Tuning a minibinder for a Meloidogyne SCP domain-containing protein

The site on this SCP domain-containing protein from Meloidogyne, a root-knot nematode, poses a mixed chemical problem. It presents aromatic rings, an exposed strand edge, and lysines and arginines that are charged at the tip but greasy along the stem. A binder has to cover the nonpolar surfaces without leaving charges and hydrogen-bonding groups stranded. All structures and binding effects described here come from computation, not from laboratory measurement.

Target sequence: MYSIIILLIFITNAMALDQAGRDAVVYWHNYFRAELVAGRVKNKTGEFLPKAKDMMQMYFSLELEKQAQAWADKCTYSHSDPYGNYGENFYAYARMDNDSAAIEYVVKGWWSELIYRGALGPYPGQDCVAFDAAQNNRGIGHWTQLAWWETNQVGCGIGRCPKYKSYVVCQYKPPGNVYTACVYHAGEPCTSCPNSCNETSKLCLDPKYVSTTTGTTKTLLNTSKAPNTPTTKISKPTTGTTKTLLNTSKAPNTPTTKISKLLTTSQKATTVETKTDIPKSDDCCDSSSSDEDD

Starting binder, 77 residues: MDFFPEDGWGPYIPFELEGKELLAREPFGDADDPENRKVKIVLDVDNEDNYVKFTFAEKEAYDEFVEILYELNEEYL

Backbone model:
Amino acid sequence: MYSIIILLIFITNAMALDQAGRDAVVYWHNYFRAELVAGRVKNKTGEFLPKAKDMMQMYFSLELEKQAQAWADKCTYSHSDPYGNYGENFYAYARMDNDSAAIEYVVKGWWSELIYRGALGPYPGQDCVAFDAAQNNRGIGHWTQLAWWETNQVGCGIGRCPKYKSYVVCQYKPPGNVYTACVYHAGEPCTSCPNSCNETSKLCLDPKYVSTTTGTTKTLLNTSKAPNTPTTKISKPTTGTTKTLLNTSKAPNTPTTKISKLLTTSQKATTVETKTDIPKSDDCCDSSSSDEDD
Amino acid sequence: MDFFPEDGWGPYIPFELEGKELLAREPFGDADDPENRKVKIVLDVDNEDNYVKFTFAEKEAYDEFVEILYELNEEYL
Repeated sequence: MYSIIILLIFITNAMALDQAGRDAVVYWHNYFRAELVAGRVKNKTGEFLPKAKDMMQMYFSLELEKQAQAWADKCTYSHSDPYGNYGENFYAYARMDNDSAAIEYVVKGWWSELIYRGALGPYPGQDCVAFDAAQNNRGIGHWTQLAWWETNQVGCGIGRCPKYKSYVVCQYKPPGNVYTACVYHAGEPCTSCPNSCNETSKLCLDPKYVSTTTGTTKTLLNTSKAPNTPTTKISKPTTGTTKTLLNTSKAPNTPTTKISKLLTTSQKATTVETKTDIPKSDDCCDSSSSDEDD
Repeated sequence: MDFFPEDGWGPYIPFELEGKELLAREPFGDADDPENRKVKIVLDVDNEDNYVKFTFAEKEAYDEFVEILYELNEEYL
């Protein structure tokens, strides 16, 4: 028979991510960081971003998780710290996903800023991928935090809000996106950490989380292992494109069907407003119609 | 970091349409309010003032449109 005190303790602990969600936080952050380290990440230009010599492995932080969860529960859709004591990414969407699915979706979403906006690589003769005014103006600040070499602690929370059933907040230490600092330094993997390199991921290890023997510390996930399903083949690496994972979960012939559905549902719009510099034809322009492709 | 201005619009939903990368946004507000039954699609990711905005009278039509956008976004990711 449980006392009311034990029940109250259980209720207060129900606000955190489940363990699969926590594992997904660490896994997906380190997955993308390892892809960047290895030189497998294409910029929007089609050129590969340089390999990273100093990329730290990220470790779970209970402090950051609790703080992120408390903020996410407020459903404010805003940043929590005006002073920059920690880094913060957030994303909100309407679908109710379980914790690990929500984490996977938003980390992929944040990383995708690189694909559709692009990053500025190091200037000629430099190894620094700079976070300067030009980089900040790219609008890729979620990506630059994910790729921030010095950041080695992460914790996330998920708010279940009235509209956005998956409001994800992740917090980071040390904070990334420090103006005039480097996102990371180009070079051969682990050359900045020759004595503390993960042999598989080529991420730099923090000695605080690694013992001289195996298995007794907060051992973090290898980038080759999915946290939810260690016995299934979920850990297949995405090489060069993130699109491969989505294609295996979706019917290949649906792109034409989904575009057709988008066009059909757009015809149910009551108004269509256009703001553009595109020259208009005098004989054509029925922008109030939903029968045009968007 | 917060990269959507406080203008009543929600986060960006990137997707691809006929080889072009586009950004959609829906309002922060609930679609039970008719004023929130709108979607803005940026036609040029480098010029966010270049957009098409759809407004829906019916919540069901809005919800169907947004659901398809999230499905296209999953394929993009």

The starting binder is the first baseline. Each design is made from the current baseline and compared with it.

Design 1. Carrying D63→E, the binder is predicted to attach to the target more firmly. This position lies in the binder's helix and makes no steady contact with the target as either residue, so the contacts do not explain the gain. Glutamate generally suits a helix better than aspartate, which may help. The edit enters the baseline.

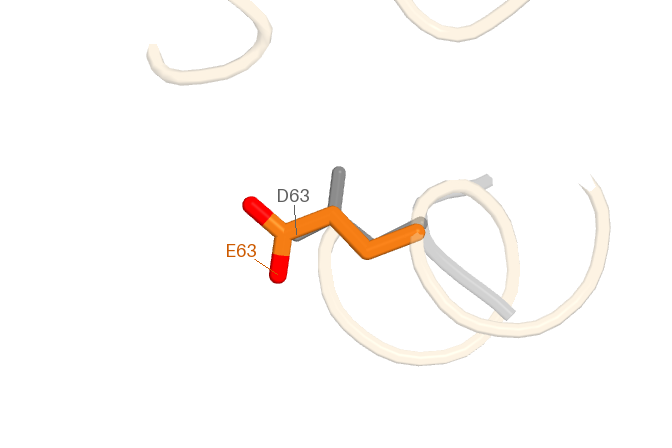
D63→E, with no target residue near enough to draw; in the close-ups the old side chain is gray, the new one orange and the target's residues blue. Each close-up shows one of several predicted models, with close polar atoms joined by dashes; the discussion ignores those that don't recur across predictions.

Design 2. The predicted effect of W9→Y, E18→W and Y70→A together is that binding gets much weaker. No reliable bound arrangement emerges. Binder loop residues W9 and E18 have no steady target contacts in the baseline, whereas helical Y70 rests against target Y93 and hydrogen-bonds to the backbone of A94. Alanine can replace neither the ring nor the hydroxyl, making it a suspect, but the three edits cannot be separated. All are dropped.

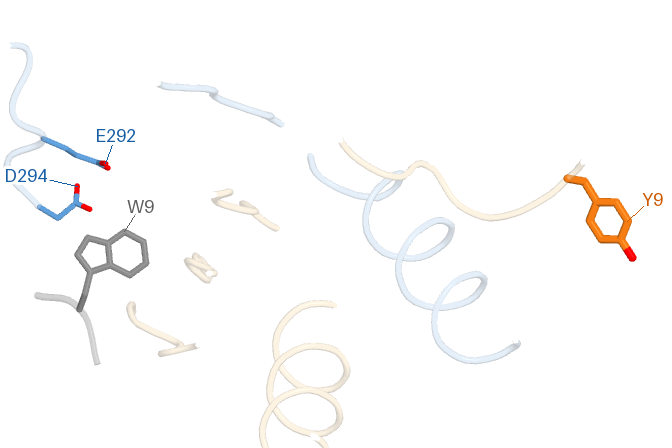
W9→Y, overlaid on the earlier design's pose, with target E292 and D294.

Design 3. The combination of E6→M, D46→Y and E74→R is flagged for a steep drop in predicted affinity. Again the binder cannot be placed with confidence. In the baseline's loops, E6 has no steady partner and D46 only grazes target K44 and R138. E74, in the helix, forms a salt bridge with target R95 and lies against Y105. An arginine there would face another positive charge, though the other edits may contribute too. The baseline stands.

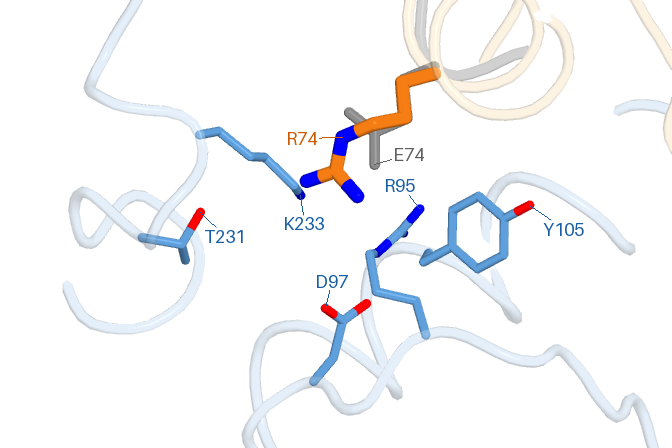
E74→R, overlaid on the earlier design's pose, with target R95, D97, Y105, T231 and K233.

Design 4. The variant with E74→T alone gives a large predicted loss of affinity. Its position on the target is also uncertain. Threonine is neutral, short and less comfortable in a helix, so it is unlikely to maintain the pairing with target R95 or the contact with Y105. Together with design 3, this suggests that the position needs glutamate's charge and reach. E74 stays.

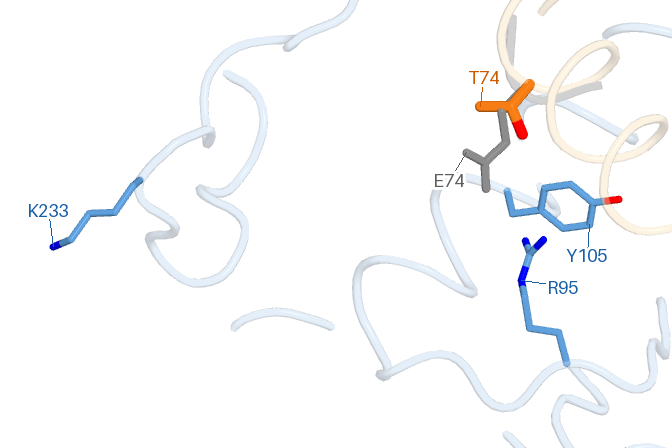
E74→T, with target R95, Y105 and K233.

Design 5. With N73→S, the binder is expected to hold the target more firmly. Both residues, from their place in the helix, touch target Y105 and hydrogen-bond to it. Elsewhere, binder V45 gains contact with target R117 and binder Y70 with R95, while binder E75 stops packing against K258. The smaller serine may let the helix settle differently while keeping the hydrogen bond. The edit is carried forward.

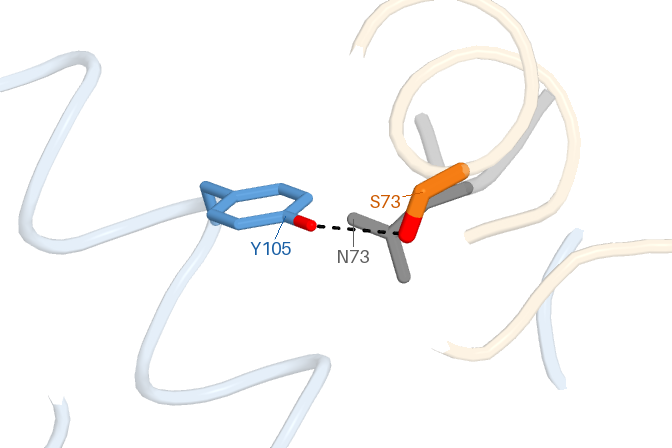
N73→S, with target Y105.

Design 6. The predicted effect of A31→S, N50→A and E75→D is that binding gets stronger. Binder loop position 31 has no steady target contact before or after. N50, also in a loop, lies against target T276 and I278, whereas alanine only brushes K275 and T276. In the helix, D75 keeps the salt bridge to target K258 and adds packing against it. Binder Y62 also gains a hydrogen bond to target K163, although binder E74 now sits near the like-charged target D97. No single edit can take the credit, and all three join the baseline.

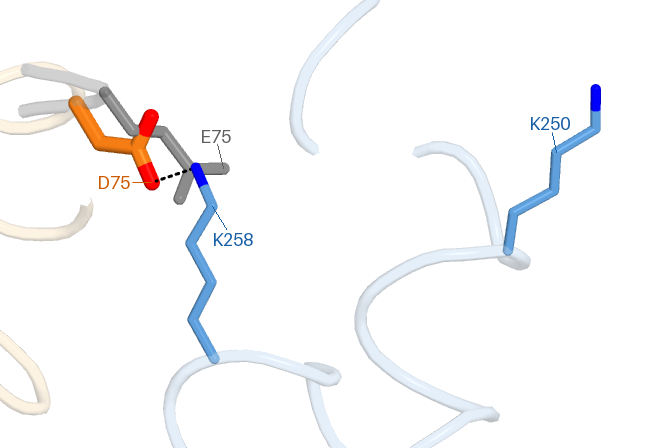
E75→D, with target K250 and K258.

Design 7. For E26→I, predicted affinity is sharply down. In the baseline, this binder loop glutamate lies against target K163 and Y164 and forms a salt bridge with the lysine. Isoleucine makes only glancing contact with them and with A94, and the hydrogen bond from binder Y62 to K163 disappears too. A branched hydrocarbon seems a poor substitute for a flexible acid at this spot. E26 is retained.

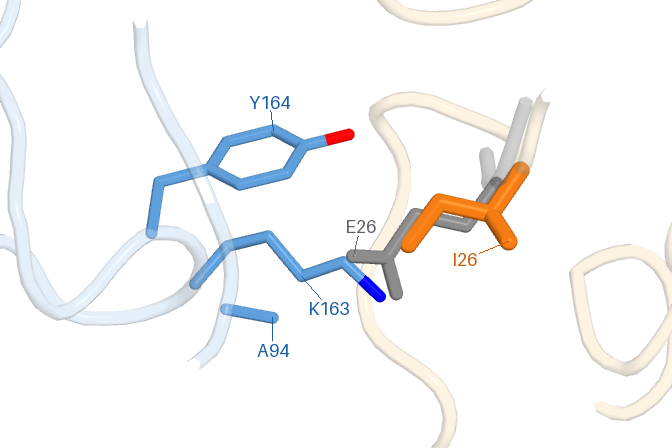
E26→I, with target A94, K163 and Y164.

Design 8. The Y70→R variant shows a large loss in computed affinity. The helical tyrosine covers target Y93, A94 and R95 and hydrogen-bonds to the A94 backbone, while arginine hardly reaches R95 and Y105. The salt bridge from binder E26 to target K163 is also lost. Removing the ring and bringing a positive charge near R95 probably both hurt, and a need for the ring would also fit design 2. The baseline keeps Y70.

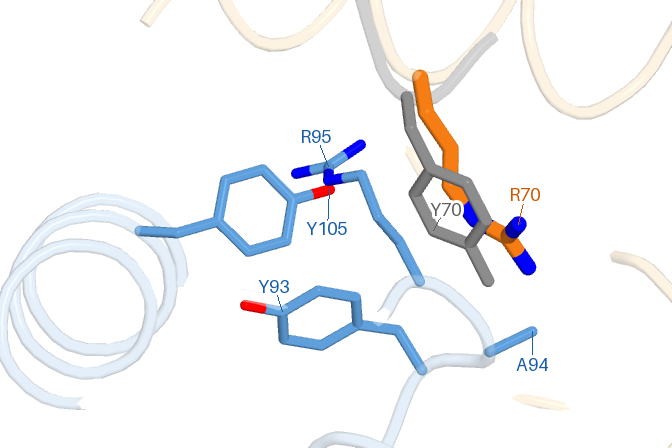
Y70→R, with target Y93, A94, R95 and Y105.

Design 9. Carrying S31→A, V45→P and S73→T, the binder is predicted to attach far less firmly. Position 31 still has no steady partner. Proline at binder loop position 45 keeps the contact with target Y116 but loses the backbone hydrogen bond to R117, perhaps because its ring constrains the chain. T73 still touches target Y105 but no longer hydrogen-bonds to it. Either lost bond could matter, and none of the edits is kept.

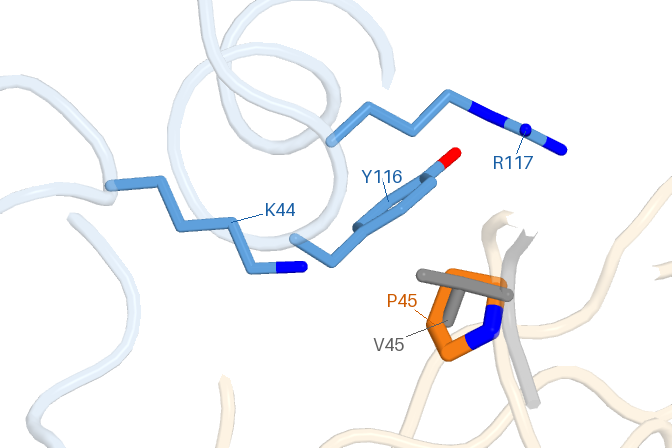
V45→P, with target K44, Y116 and R117.

Design 10. The expected effect of Y51→G is that binding gets weaker. This binder strand residue pairs backbone to backbone with target K275. Glycine preserves that bond but gives up the ring's packing against the lysine, and its flexibility may loosen the strand. Backbone pairing alone appears not to do the whole job, so Y51 remains.

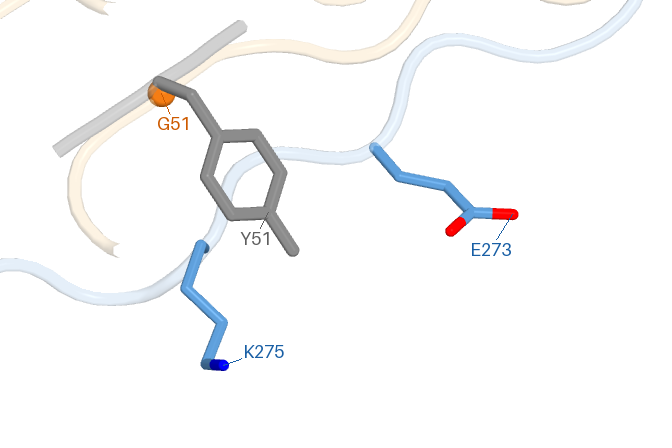
Y51→G, with target E273 and K275.

Design 11. M1→A leaves predicted affinity essentially flat. The binder's first residue loses its backbone hydrogen bond to target H142 and has no steady contact as alanine. That bond, at the end of a loop, apparently contributes little. The baseline is unchanged.

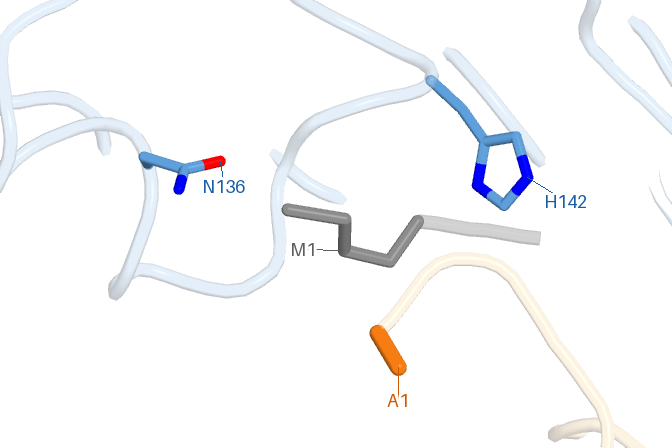
M1→A, with target N136 and H142.

Design 12. The F56→L variant gives a predicted loss of affinity. In the loop following the binder's pairing strand, both residues lie against target K268 and A269, so the local contacts do not explain the difference. Farther away, binder M1 and D2 lose some contacts. The broader, flatter ring may fill this space better, and F56 stays.

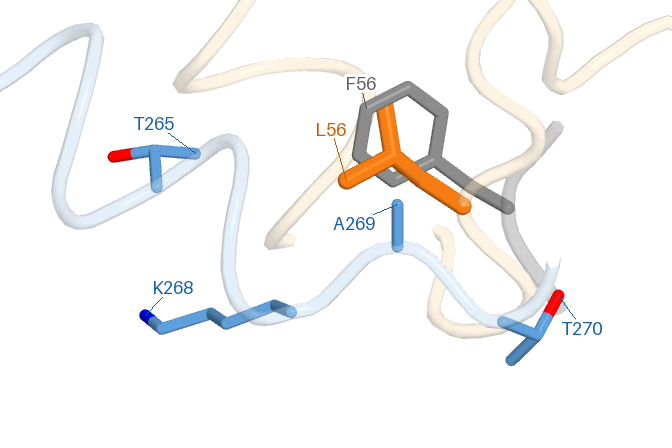
F56→L, with target T265, K268, A269 and T270.

Design 13. With D2→S, the binder is expected to attach about as firmly as the baseline. This loop aspartate touches target H79, N89, F90 and H142, hydrogen-bonding to H142 and the F90 backbone. Serine keeps only the contacts with H79 and F90, while binder M1 now packs against H142. As in design 11, the binder's N-terminus seems tolerant of change. The edit is not adopted.

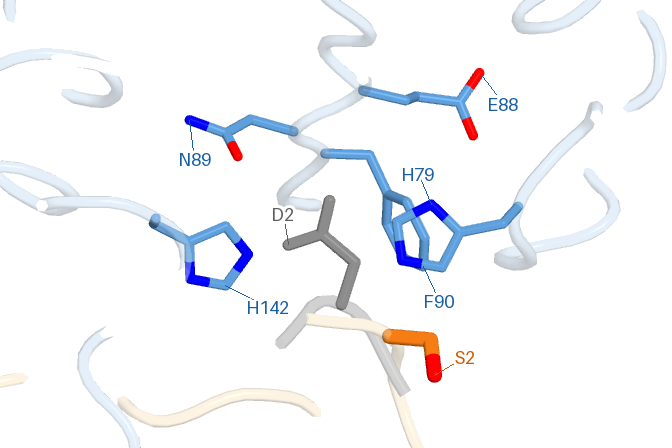
D2→S, with target H79, E88, N89, F90 and H142.

Design 14. The modelled effect of V52→I is that binding gets neither stronger nor weaker. Both of these strand-friendly residues only skim target V272, E273 and T274, so the extra carbon appears to find nothing useful to cover. The baseline keeps V52.

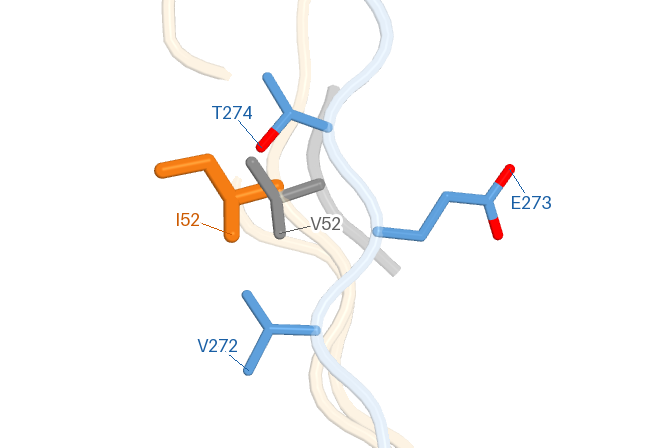
V52→I, with target V272, E273 and T274.

The best design overall is design 6, which carries A31→S, N50→A, D63→E, N73→S and E75→D. It is predicted to bind far better than the starting binder, with a confidently modelled interface.

Final binder: MDFFPEDGWGPYIPFELEGKELLAREPFGDSDDPENRKVKIVLDVDNEDAYVKFTFAEKEAYEEFVEILYELSEDYL

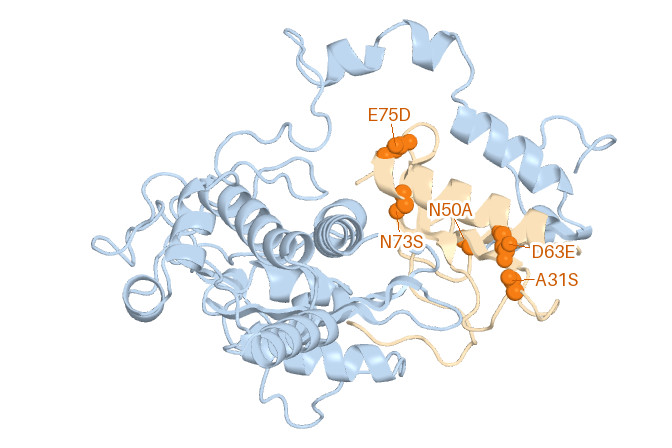
The whole final complex, with the target pale blue, the binder pale orange and side chains that differ from the start as orange spheres.

The predictions favor a binder that pairs acids with this target's positive charges: E26 with target K163, E74 with R95 and, on less direct evidence, D75 with K258. They favor aromatic rings at binder position 70 against target Y93 to R95, at 51 against K275, and at 56 against K268 and A269. At 73, they favor a small serine that hydrogen-bonds to target Y105. The modelled interface also rests on binder Y51, K53 and T55 pairing with the target strand from T270 to K275, and on binder F65, I68 and L69 covering target L262, though of these only Y51 is edited here.

The changes to avoid are removing the acids at 26 and 74, replacing those rings, and placing arginine near target R95. Proline at 45 and threonine at 73 are suspect but appear only together. Binder positions 1, 2 and 52 tolerate the edits tried, with no predicted benefit.